# Redesigning a two-helix minibinder against a DUF2513 domain

The target is a DUF2513 domain-containing protein from *Bacillus*, a family whose name marks it as a domain of unknown function. The binder is a 90-residue minibinder.

Target sequence: MEKLTIKEQVVLAYYVQYYLGNDPNIMAELHEILTEGMDTAAYETSLARLAEEGLLNGTDAIPLSPIENGGDKITQPMITNKGIMHIDNILDIQSYAVEGNKLSYIKNSILTNNLDLSVDVIAAFVKKAVEIN

Starting binder sequence: SEELARYAEAAEFLYRLRLALTRVYDRSEERFREKLRRTDDEEERERIRREFRELEELWRKAKRAIRAERRRYRLLVMVARAEEKARRRQ

Folding the sequences together gives this model.
């Protein structure tokens, strides 16, 4: 699959987190990364769908920025075995592949999953700003 | 690792790019308000508003694109960290 849905991008991120562990700082960092530029409703809908499908546990946890957490230990959400198998299937990863090989497939998927930094969009913005001037 | 450094540098560049373009947008907003103040003709005022709404929409799209690409590089940094952790377990 060349392009992942928003839901699949979210669960893929938690697949990466699975290999990093669930230290509260890692969980807070991941939440910040996932919500960067993503519509909040889309993110929340994705979490609800992932929970409904059994791909992600603990989606009712509300990770805040590390500052706002006040030292609370937030170790959720976590990808499930079903979620891992779902991503393995989408990326054509053998379930028995060693961790380093799985991470390479994940890396390649992220590199090729085009949220195109559209130079055209940036250029159009700058051009319009100059024209209005 | 060198790969991790490259991804982190890309993420930092995109952050700085967004800040620079925010300044461009803020200046355009100031000039839009100035144009409206000195324009009395209602048809011309509506044309000026329409142009600025186009700029607002382009700015929203540009911000979203930059943030989405930065998100990608920040995720690649996490992958690189996971790869290092995996190597240490060997």
């Amino acid at each position: 699959m060349e392009k992942l849905t928003i839901k699949e991008q979210v669960v893929l991120a938690y697949y990466v987190q699975y290999y990093l562990g669930n230290d509260p700082n890692i969980m807070a960092e991941l939440h910040e990364i996932l919500t960067e530029g993503m519509d909040t409703a889309a993110y929340e809908t994705s979490l609800a769908r992932l929970a409904e499908e059994g791909l992600l546990n603990g989606t009712d946890a509300i990770p805040l920025s590390p500052i706002e957490n006040g030292g609370d230990k937030i170790t959720q959400p976590m990808i499930t075995n079903k979620g891992i198998m779902h991503i393995d299937n989408i990326l054509d990863i053998q379930s028995y592949a060693v961790e380093g090989n799985k991470l390479s497939y994940i890396k390649n998927s992220i590199l090729t999953n085009n949220l195109d930094l559209s130079v055209d969009v940036i250029a159009a913005f700058v051009k319009k700003a100059v024209e209005i001037n | 690792s060198e790969e991790l450094a490259r991804y982190a540098e890309a993420a930092e560049f995109l952050y700085r790019l967004r800040l620079a373009l925010t300044r461009v947008y803020d200046r355009s907003e100031e000039r839009f308000r100035e144009k409206l103040r000195r324009t009395d003709d209602e048809e011309e005022r509506e044309r000026i508003r329409r142009e600025f709404r186009e700029l607002e929409e382009l700015w929203r799209k540009a911000k979203r694109a930059i943030r989405a690409e930065r998100r990608r590089y920040r995720l690649l940094v996490m992958v690189a960290r996971a790869e290092e952790k995996a190597r240490r377990r060997q």

Both the structures and the binding outcomes below are predictions from modeled complexes of target and binder; nothing was measured.

The modeled site on the target is a largely greasy surface built from several helices, with V16, L20, I33, L103, I110, F125 and I132 among its nonpolar residues. Charged residues are scattered around it: E29, E32, E36 and E99 are acidic, while K107 and K128 are basic. Two loops complete the site, one around E36 to M38 and the other around L115 to S118.

The binder lays two long helices on this surface. In helix 1, L21, V24 and Y25 pack against the target's F125, and E3 pairs with K107. Helix 2 makes most of the contacts. Its L55, L58 and W59 also gather around F125, L75, L76, M78 and V79 cover the greasy middle, and R70, R74, R81 and R89 form salt bridges with the target's acidic residues.

## 1. F13W

As a result of F13W, predicted affinity toward the target was neither gained nor lost. F13 sits in helix 1 and had no steady contact with the target. The larger tryptophan had none either, which probably explains the flat result: a side chain that doesn't meet the target has little direct say in binding. The mutation was not carried forward.

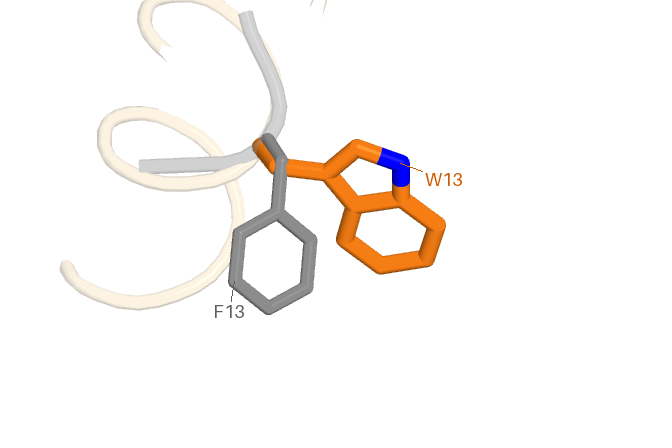
F13W, with the old side chain in gray and the new one in orange; target residues would be blue, but none is close enough to be drawn. Only one of the repeated predictions is pictured each time, with dashes for its possible hydrogen bonds; the discussion ignores those that don't recur across predictions.

## 2. R64A and A86V

Here is the call for R64A plus A86V: predicted binding was flat. Both positions are in helix 2. R64 had only glancing contact with the target's G37 and D39, and alanine gave that up. A86 packed on E99, and the larger valine kept that contact while adding L103. The extra nonpolar contact was small, and because the mutations came together, their separate effects can't be read. The starting design remained the best so far.

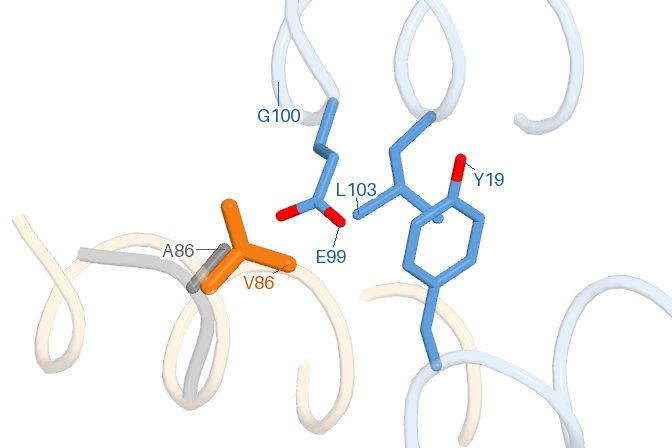
A86V in close-up, with target residues Y19, E99, G100 and L103.

## 3. L76I

Versus the best design so far, L76I was predicted to bind worse. L76, in the middle of helix 2, packed on K107, I110 and L111 of the target. Isoleucine kept the two nonpolar neighbors but lost K107. The two side chains are equally greasy and equal in size, so the difference probably lies in shape: isoleucine branches closer to the backbone and seems to fill this spot less well. New contacts from R72 and V79 did not make up for it. The mutation was dropped.

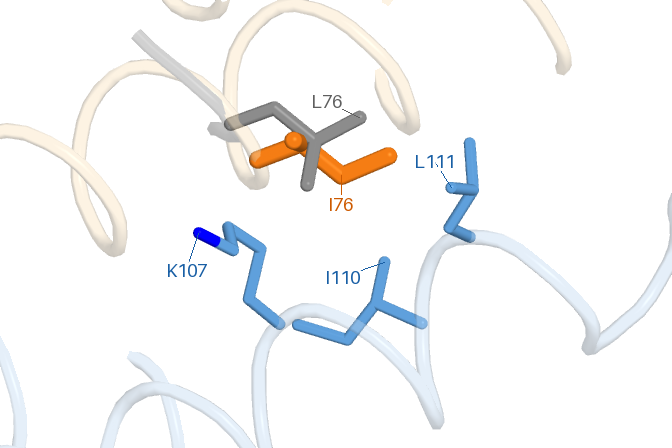
L76I in close-up, with target residues K107, I110 and L111.

## 4. Y7F and E69N

Let's talk about Y7F and E69N. Together, they were predicted to hurt binding. In helix 1, Y7 packed on the target's L111; phenylalanine, which lacks the hydroxyl, still did so and also reached K107. In helix 2, E69 packed on L117, and the uncharged asparagine held that contact. Nearby, R72 lost one of its hydrogen bonds, the one to the backbone of I110. The contacts at the mutated positions don't explain the drop, and nothing here separates the two mutations. Neither was kept.

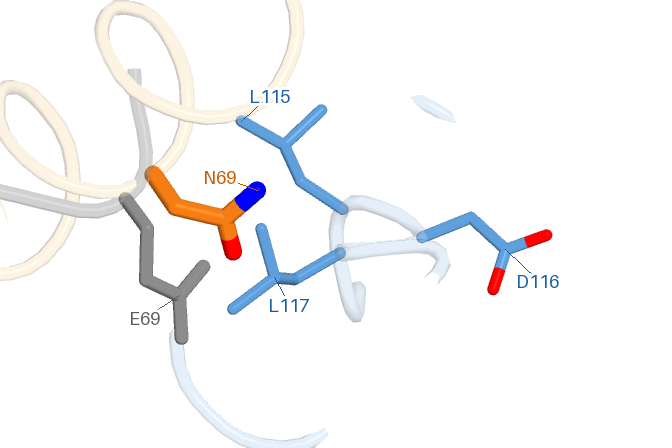
E69N in close-up, with target residues L115, D116 and L117.

## 5. K35M

As a result of K35M, affinity was predicted to be neither gained nor lost. K35, near the end of helix 1, made a hydrogen bond to the backbone of the target's I132. Methionine can't make that bond, and it found no steady contact of its own. Meanwhile the binder's F32 came to pack on I132, which may have offset the loss. The lysine's bond therefore looks dispensable in the model. The starting design still stood as the best.

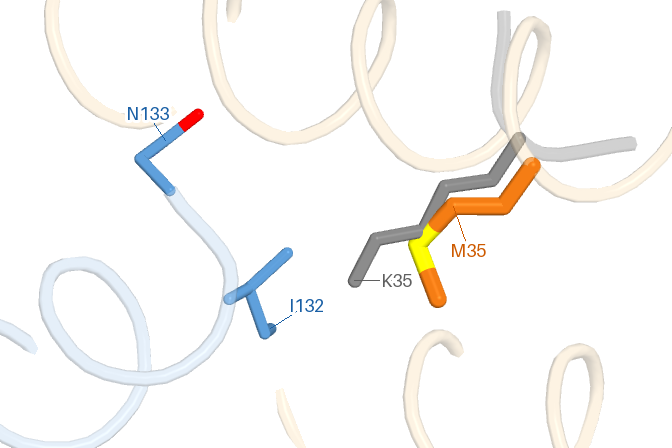
K35M in close-up, with target residues I132 and N133.

## 6. R72L and A86V

Here is the call for R72L plus A86V: predicted binding was up. R72, in helix 2, had hydrogen-bonded to the backbone of the target's I110 and L111. Leucine gave up those bonds and packed on N114 and L115 instead. V86 packed on Y19 in place of E99. Around them, E69 gained a hydrogen bond to the backbone of L117, R71 gained one to Q9, and Y73 came to pack on L115.

A nonpolar side chain beside L115 is a plausible source of the gain. A86V had been flat when paired with R64A, which hints that R72L mattered more, but neither mutation was tried alone. Both were carried forward in the new best design so far.

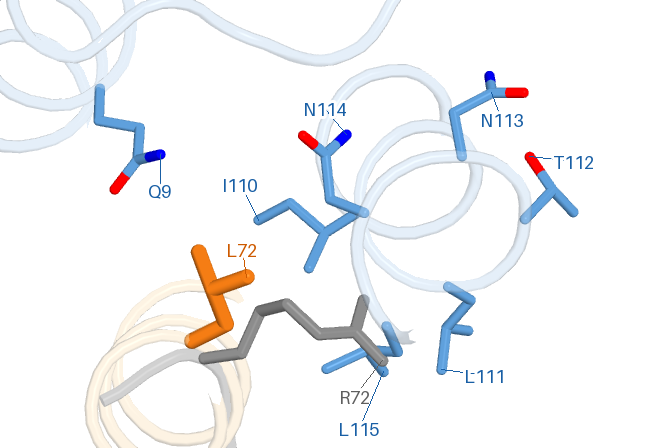
R72L in close-up, with target residues Q9, I110, L111, T112, N113, N114 and L115.

## 7. R71H

Versus the best design so far, R71H was predicted to bind equally well. R71, in helix 2, hydrogen-bonded to Q9 and to the backbone of E36, and packed on I33, L34 and M38. The shorter histidine kept the bond to Q9, made another to the backbone of I33, and still packed on I33 and M38, with G37 added. Salt bridges from R70 and R74 to the target's E36 disappeared, yet the prediction held level. Perhaps the contacts histidine retained were enough. The mutation was not adopted.

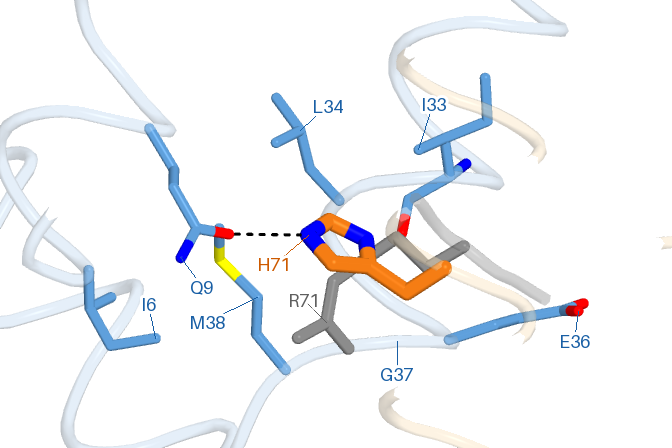
R71H in close-up, with target residues I6, Q9, I33, L34, E36, G37 and M38.

## 8. A62Y and E83Q

Let's talk about A62Y and E83Q. The pair was predicted to hurt binding badly. A62, a small helix 2 residue, lay lightly against V121, I122 and F125; the bulky tyrosine packed on V121 and F125. Farther along the helix, E83 had a salt bridge with K107, and the neutral glutamine lost it, keeping L103 and a hydrogen bond to S104. V24 also lost its packing on F125.

The lost charge pairing and the added bulk could each have contributed, but the model doesn't say how much. Both mutations were discarded.

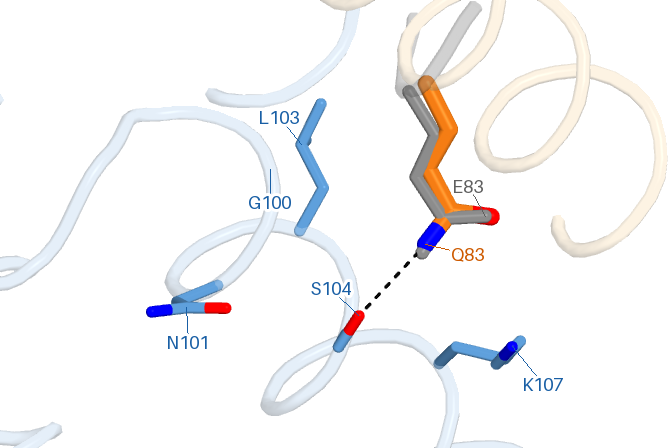
E83Q in close-up, with target residues G100, N101, L103, S104 and K107.

## 9. L14F and E51R

As a result of L14F and E51R, affinity was predicted to be lost. In helix 1, L14 brushed against L117, and phenylalanine only brushed against S118. In helix 2, E51 formed a salt bridge with K128 and packed on I132. Arginine reverses the charge, so it can't pair with a lysine, and it kept only a faint touch on I132. That mismatch is the likelier cause, though the two mutations were not separated. The best design was unchanged.

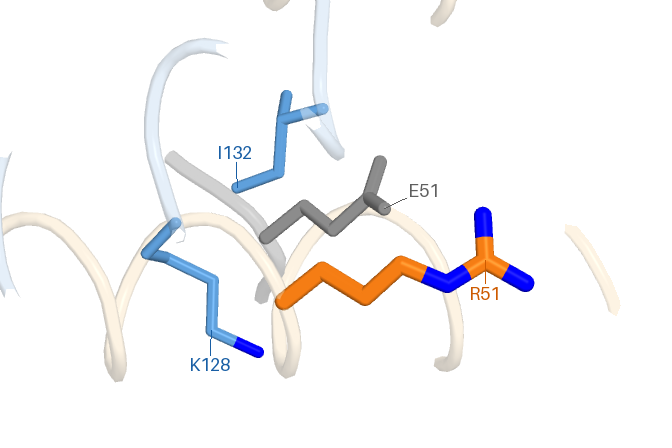
E51R in close-up, with target residues K128 and I132.

## 10. R71Y

Here is the call for R71Y: predicted binding was flat. Tyrosine replaced the hydrogen bonds of R71 with one to the backbone of Q9, and packed on Q9, I33, L34, G37 and M38. Its aromatic ring probably suits this mixed surface about as well as the arginine did. With R71H also level, the position looks tolerant of quite different side chains. R71 stayed.

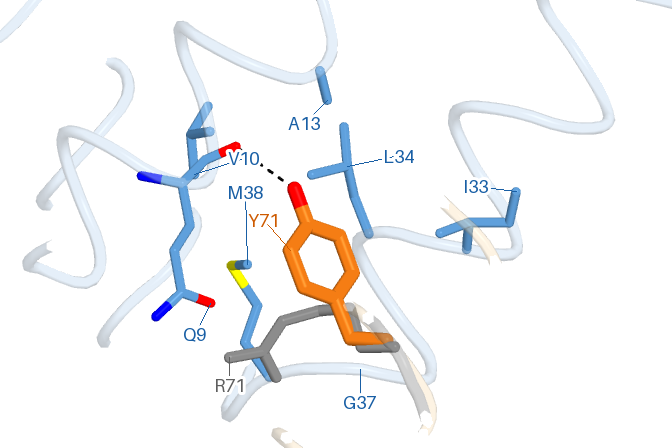
R71Y in close-up, with target residues Q9, V10, A13, I33, L34, G37 and M38.

## 11. A82I

Versus the best design so far, A82I was predicted to bind far worse. A82, in helix 2, packed on L20 and L103. Isoleucine kept both and added V16, so its own contacts actually grew. Its neighbors fared less well: M78 lost L20, V79 lost K107, and K85 lost its hydrogen bond to the backbone of L20. The likely reason is size, with the larger side chain crowding a close-fitting spot. Alanine was retained.

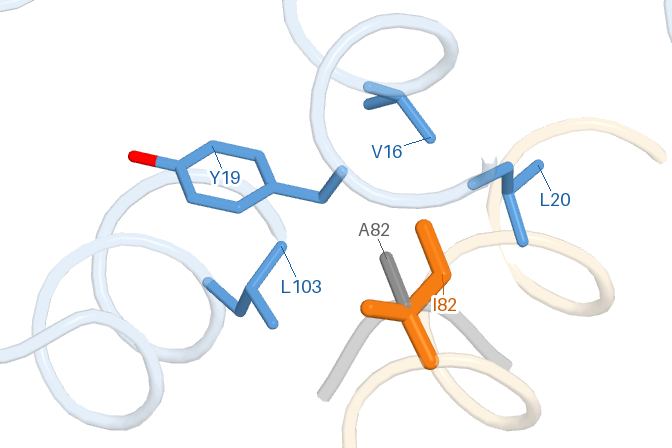
A82I in close-up, with target residues V16, Y19, L20 and L103.

## 12. E69D and L72Y

Let's talk about E69D and L72Y. Together, they were not predicted to change binding. Aspartate, like glutamate, hydrogen-bonded to the backbone of D116 and L117, and it added bonds to S118. Y72 still packed on N114 and L115, and also reached E2, Q9 and I110. These extra contacts brought no predicted benefit, and the contacts don't show why. The design from the R72L and A86V mutant remained the best so far.

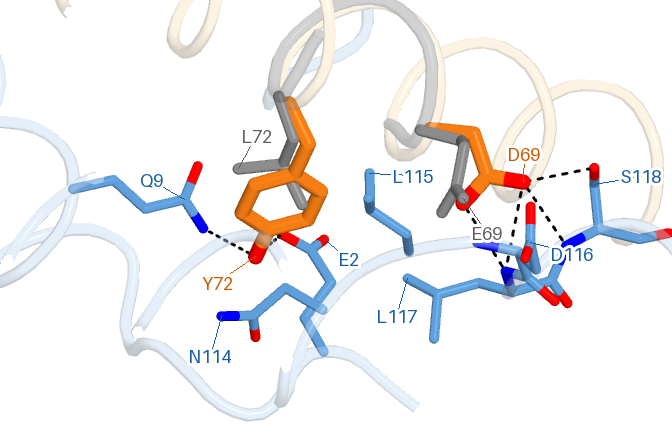
E69D and L72Y in close-up, with target residues E2, Q9, N114, L115, D116, L117 and S118.

## 13. A65N

As a result of A65N, predicted affinity toward the target was gained. A65, in helix 2, had only grazed L117. Asparagine packed on L117 and S118 and hydrogen-bonded to the backbone of D116 and S118. A polar side chain probably suits this loop because it can meet exposed backbone groups that alanine can't. The mutation was made alone, so the gain belongs to it. A65N joined R72L and A86V in the new best design so far.

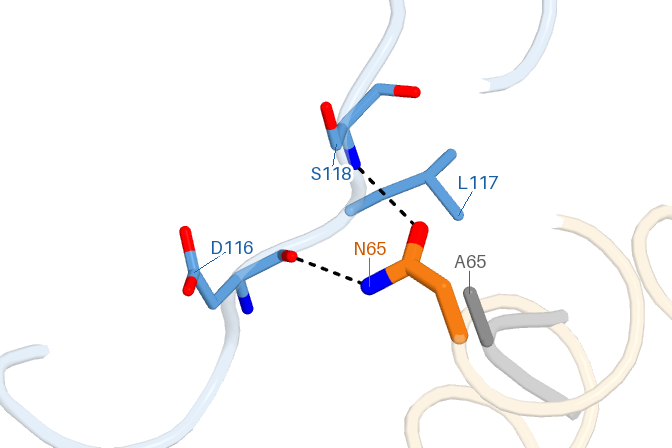
A65N in close-up, with target residues D116, L117 and S118.

## 14. E54A and R67Y

Here is the call for E54A plus R67Y: predicted binding was down. E54, in helix 2, packed on K128 and formed a salt bridge with it; alanine has no charge and barely reached it. Y67 kept the contact with G37 and added E36. E51 also lost its salt bridge with K128, and N65 lost its bond to D116. The loss of negative charge facing K128 is a reasonable explanation, but R67Y can't be cleared. Neither mutation was kept.

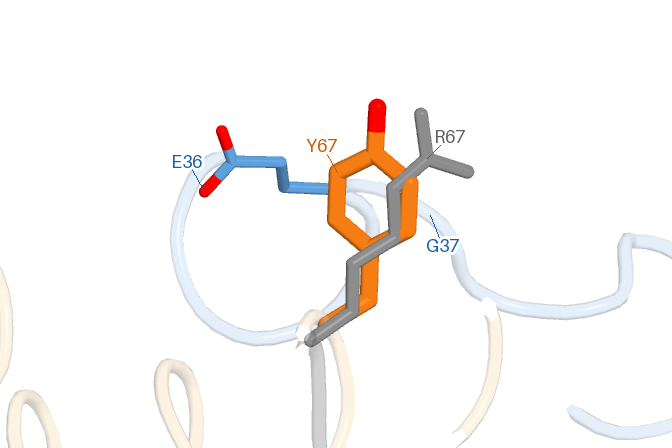
R67Y in close-up, with target residues E36 and G37.

## 15. E54D and E69Y

Versus the best design so far, the E54D and E69Y mutant was predicted to bind far worse. Aspartate keeps the negative charge of E54 but is shorter, and its salt bridge with K128 was gone. Y69 still hydrogen-bonded to the backbone of D116 and L117, but no longer packed on L115. N65 lost its bond to D116 as well. The shorter reach at position 54 may be part of the cause; the share due to E69Y is unknown. Both mutations were dropped.

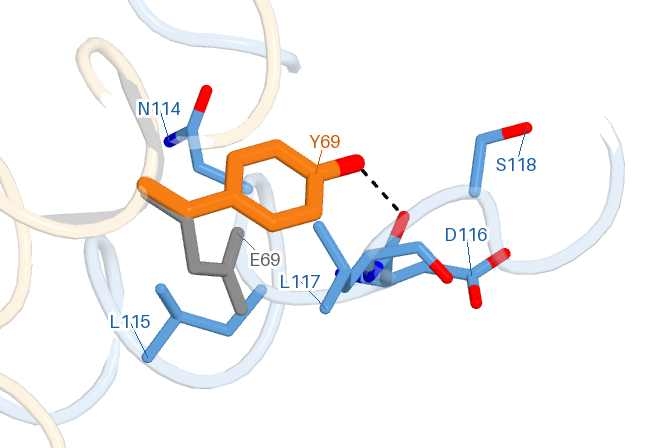
E69Y in close-up, with target residues N114, L115, D116, L117 and S118.

## 16. L55A

Let's talk about L55A. It was predicted to hurt binding. L55, in helix 2, packed on F125, K128, A129 and I132. Alanine barely met three of these and lost A129 altogether. The simplest reading is that the small side chain leaves a greasy patch poorly covered. K35 and E51 also lost their polar contacts with the target. The leucine stayed.

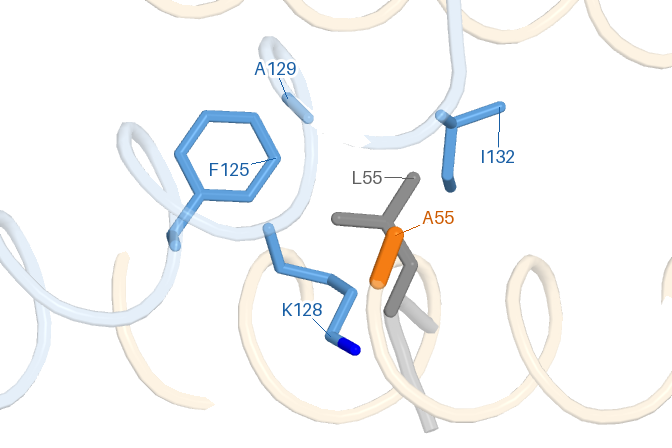
L55A in close-up, with target residues F125, K128, A129 and I132.

## The best design and what this target wants

The best design overall was the A65N mutant, which carries R72L, A86V and A65N. It was predicted to bind far better than the starting design.

Final binder sequence: SEELARYAEAAEFLYRLRLALTRVYDRSEERFREKLRRTDDEEERERIRREFRELEELWRKAKRNIRAERRLYRLLVMVARAEEKVRRRQ

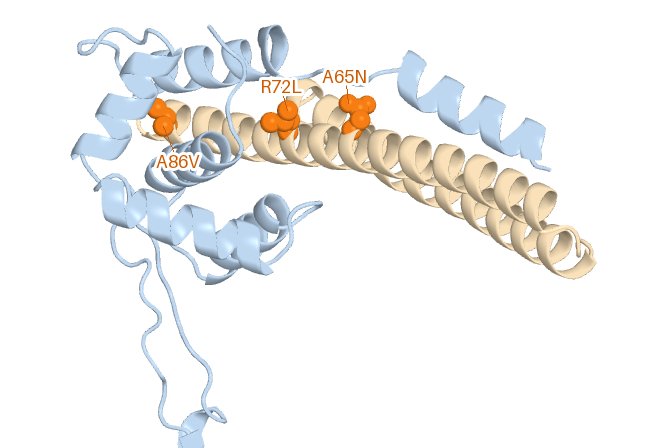
The whole final complex, with the target in pale blue, the binder in pale orange, and the side chains that differ from the start as orange spheres.

The predictions favor a binder whose second helix covers the target's greasy surface with well-fitted nonpolar side chains. Leucine is preferred at 55, against F125 and I132, and at 76, against I110 and L111; trimming the first or reshaping the second cost predicted binding. Position 82 wants something small, and isoleucine there should be avoided.

Beside the 115 to 118 loop, asparagine at 65 has the clearest support, because it was tested alone. Leucine at 72 is favored along with valine at 86, though their shares are unresolved. Tyrosine at 72 held level when paired with E69D.

Near K128, the predictions lean toward glutamate at 51 and 54, and near K107 toward glutamate at 83. Removing, reversing or shortening these acidic side chains coincided with losses, but always alongside a second mutation, so this lesson is less certain. The same doubt covers tyrosine at 62 and the replacements at 69, where asparagine and tyrosine appeared in weaker mutants and aspartate in a level one.

Positions 13, 35 and 71 look more forgiving, since each took a substitution without a predicted change. The broader lesson is that more contacts did not reliably mean better predicted binding: A82I gained a neighbor and fell far behind, while A65N gained contacts and improved.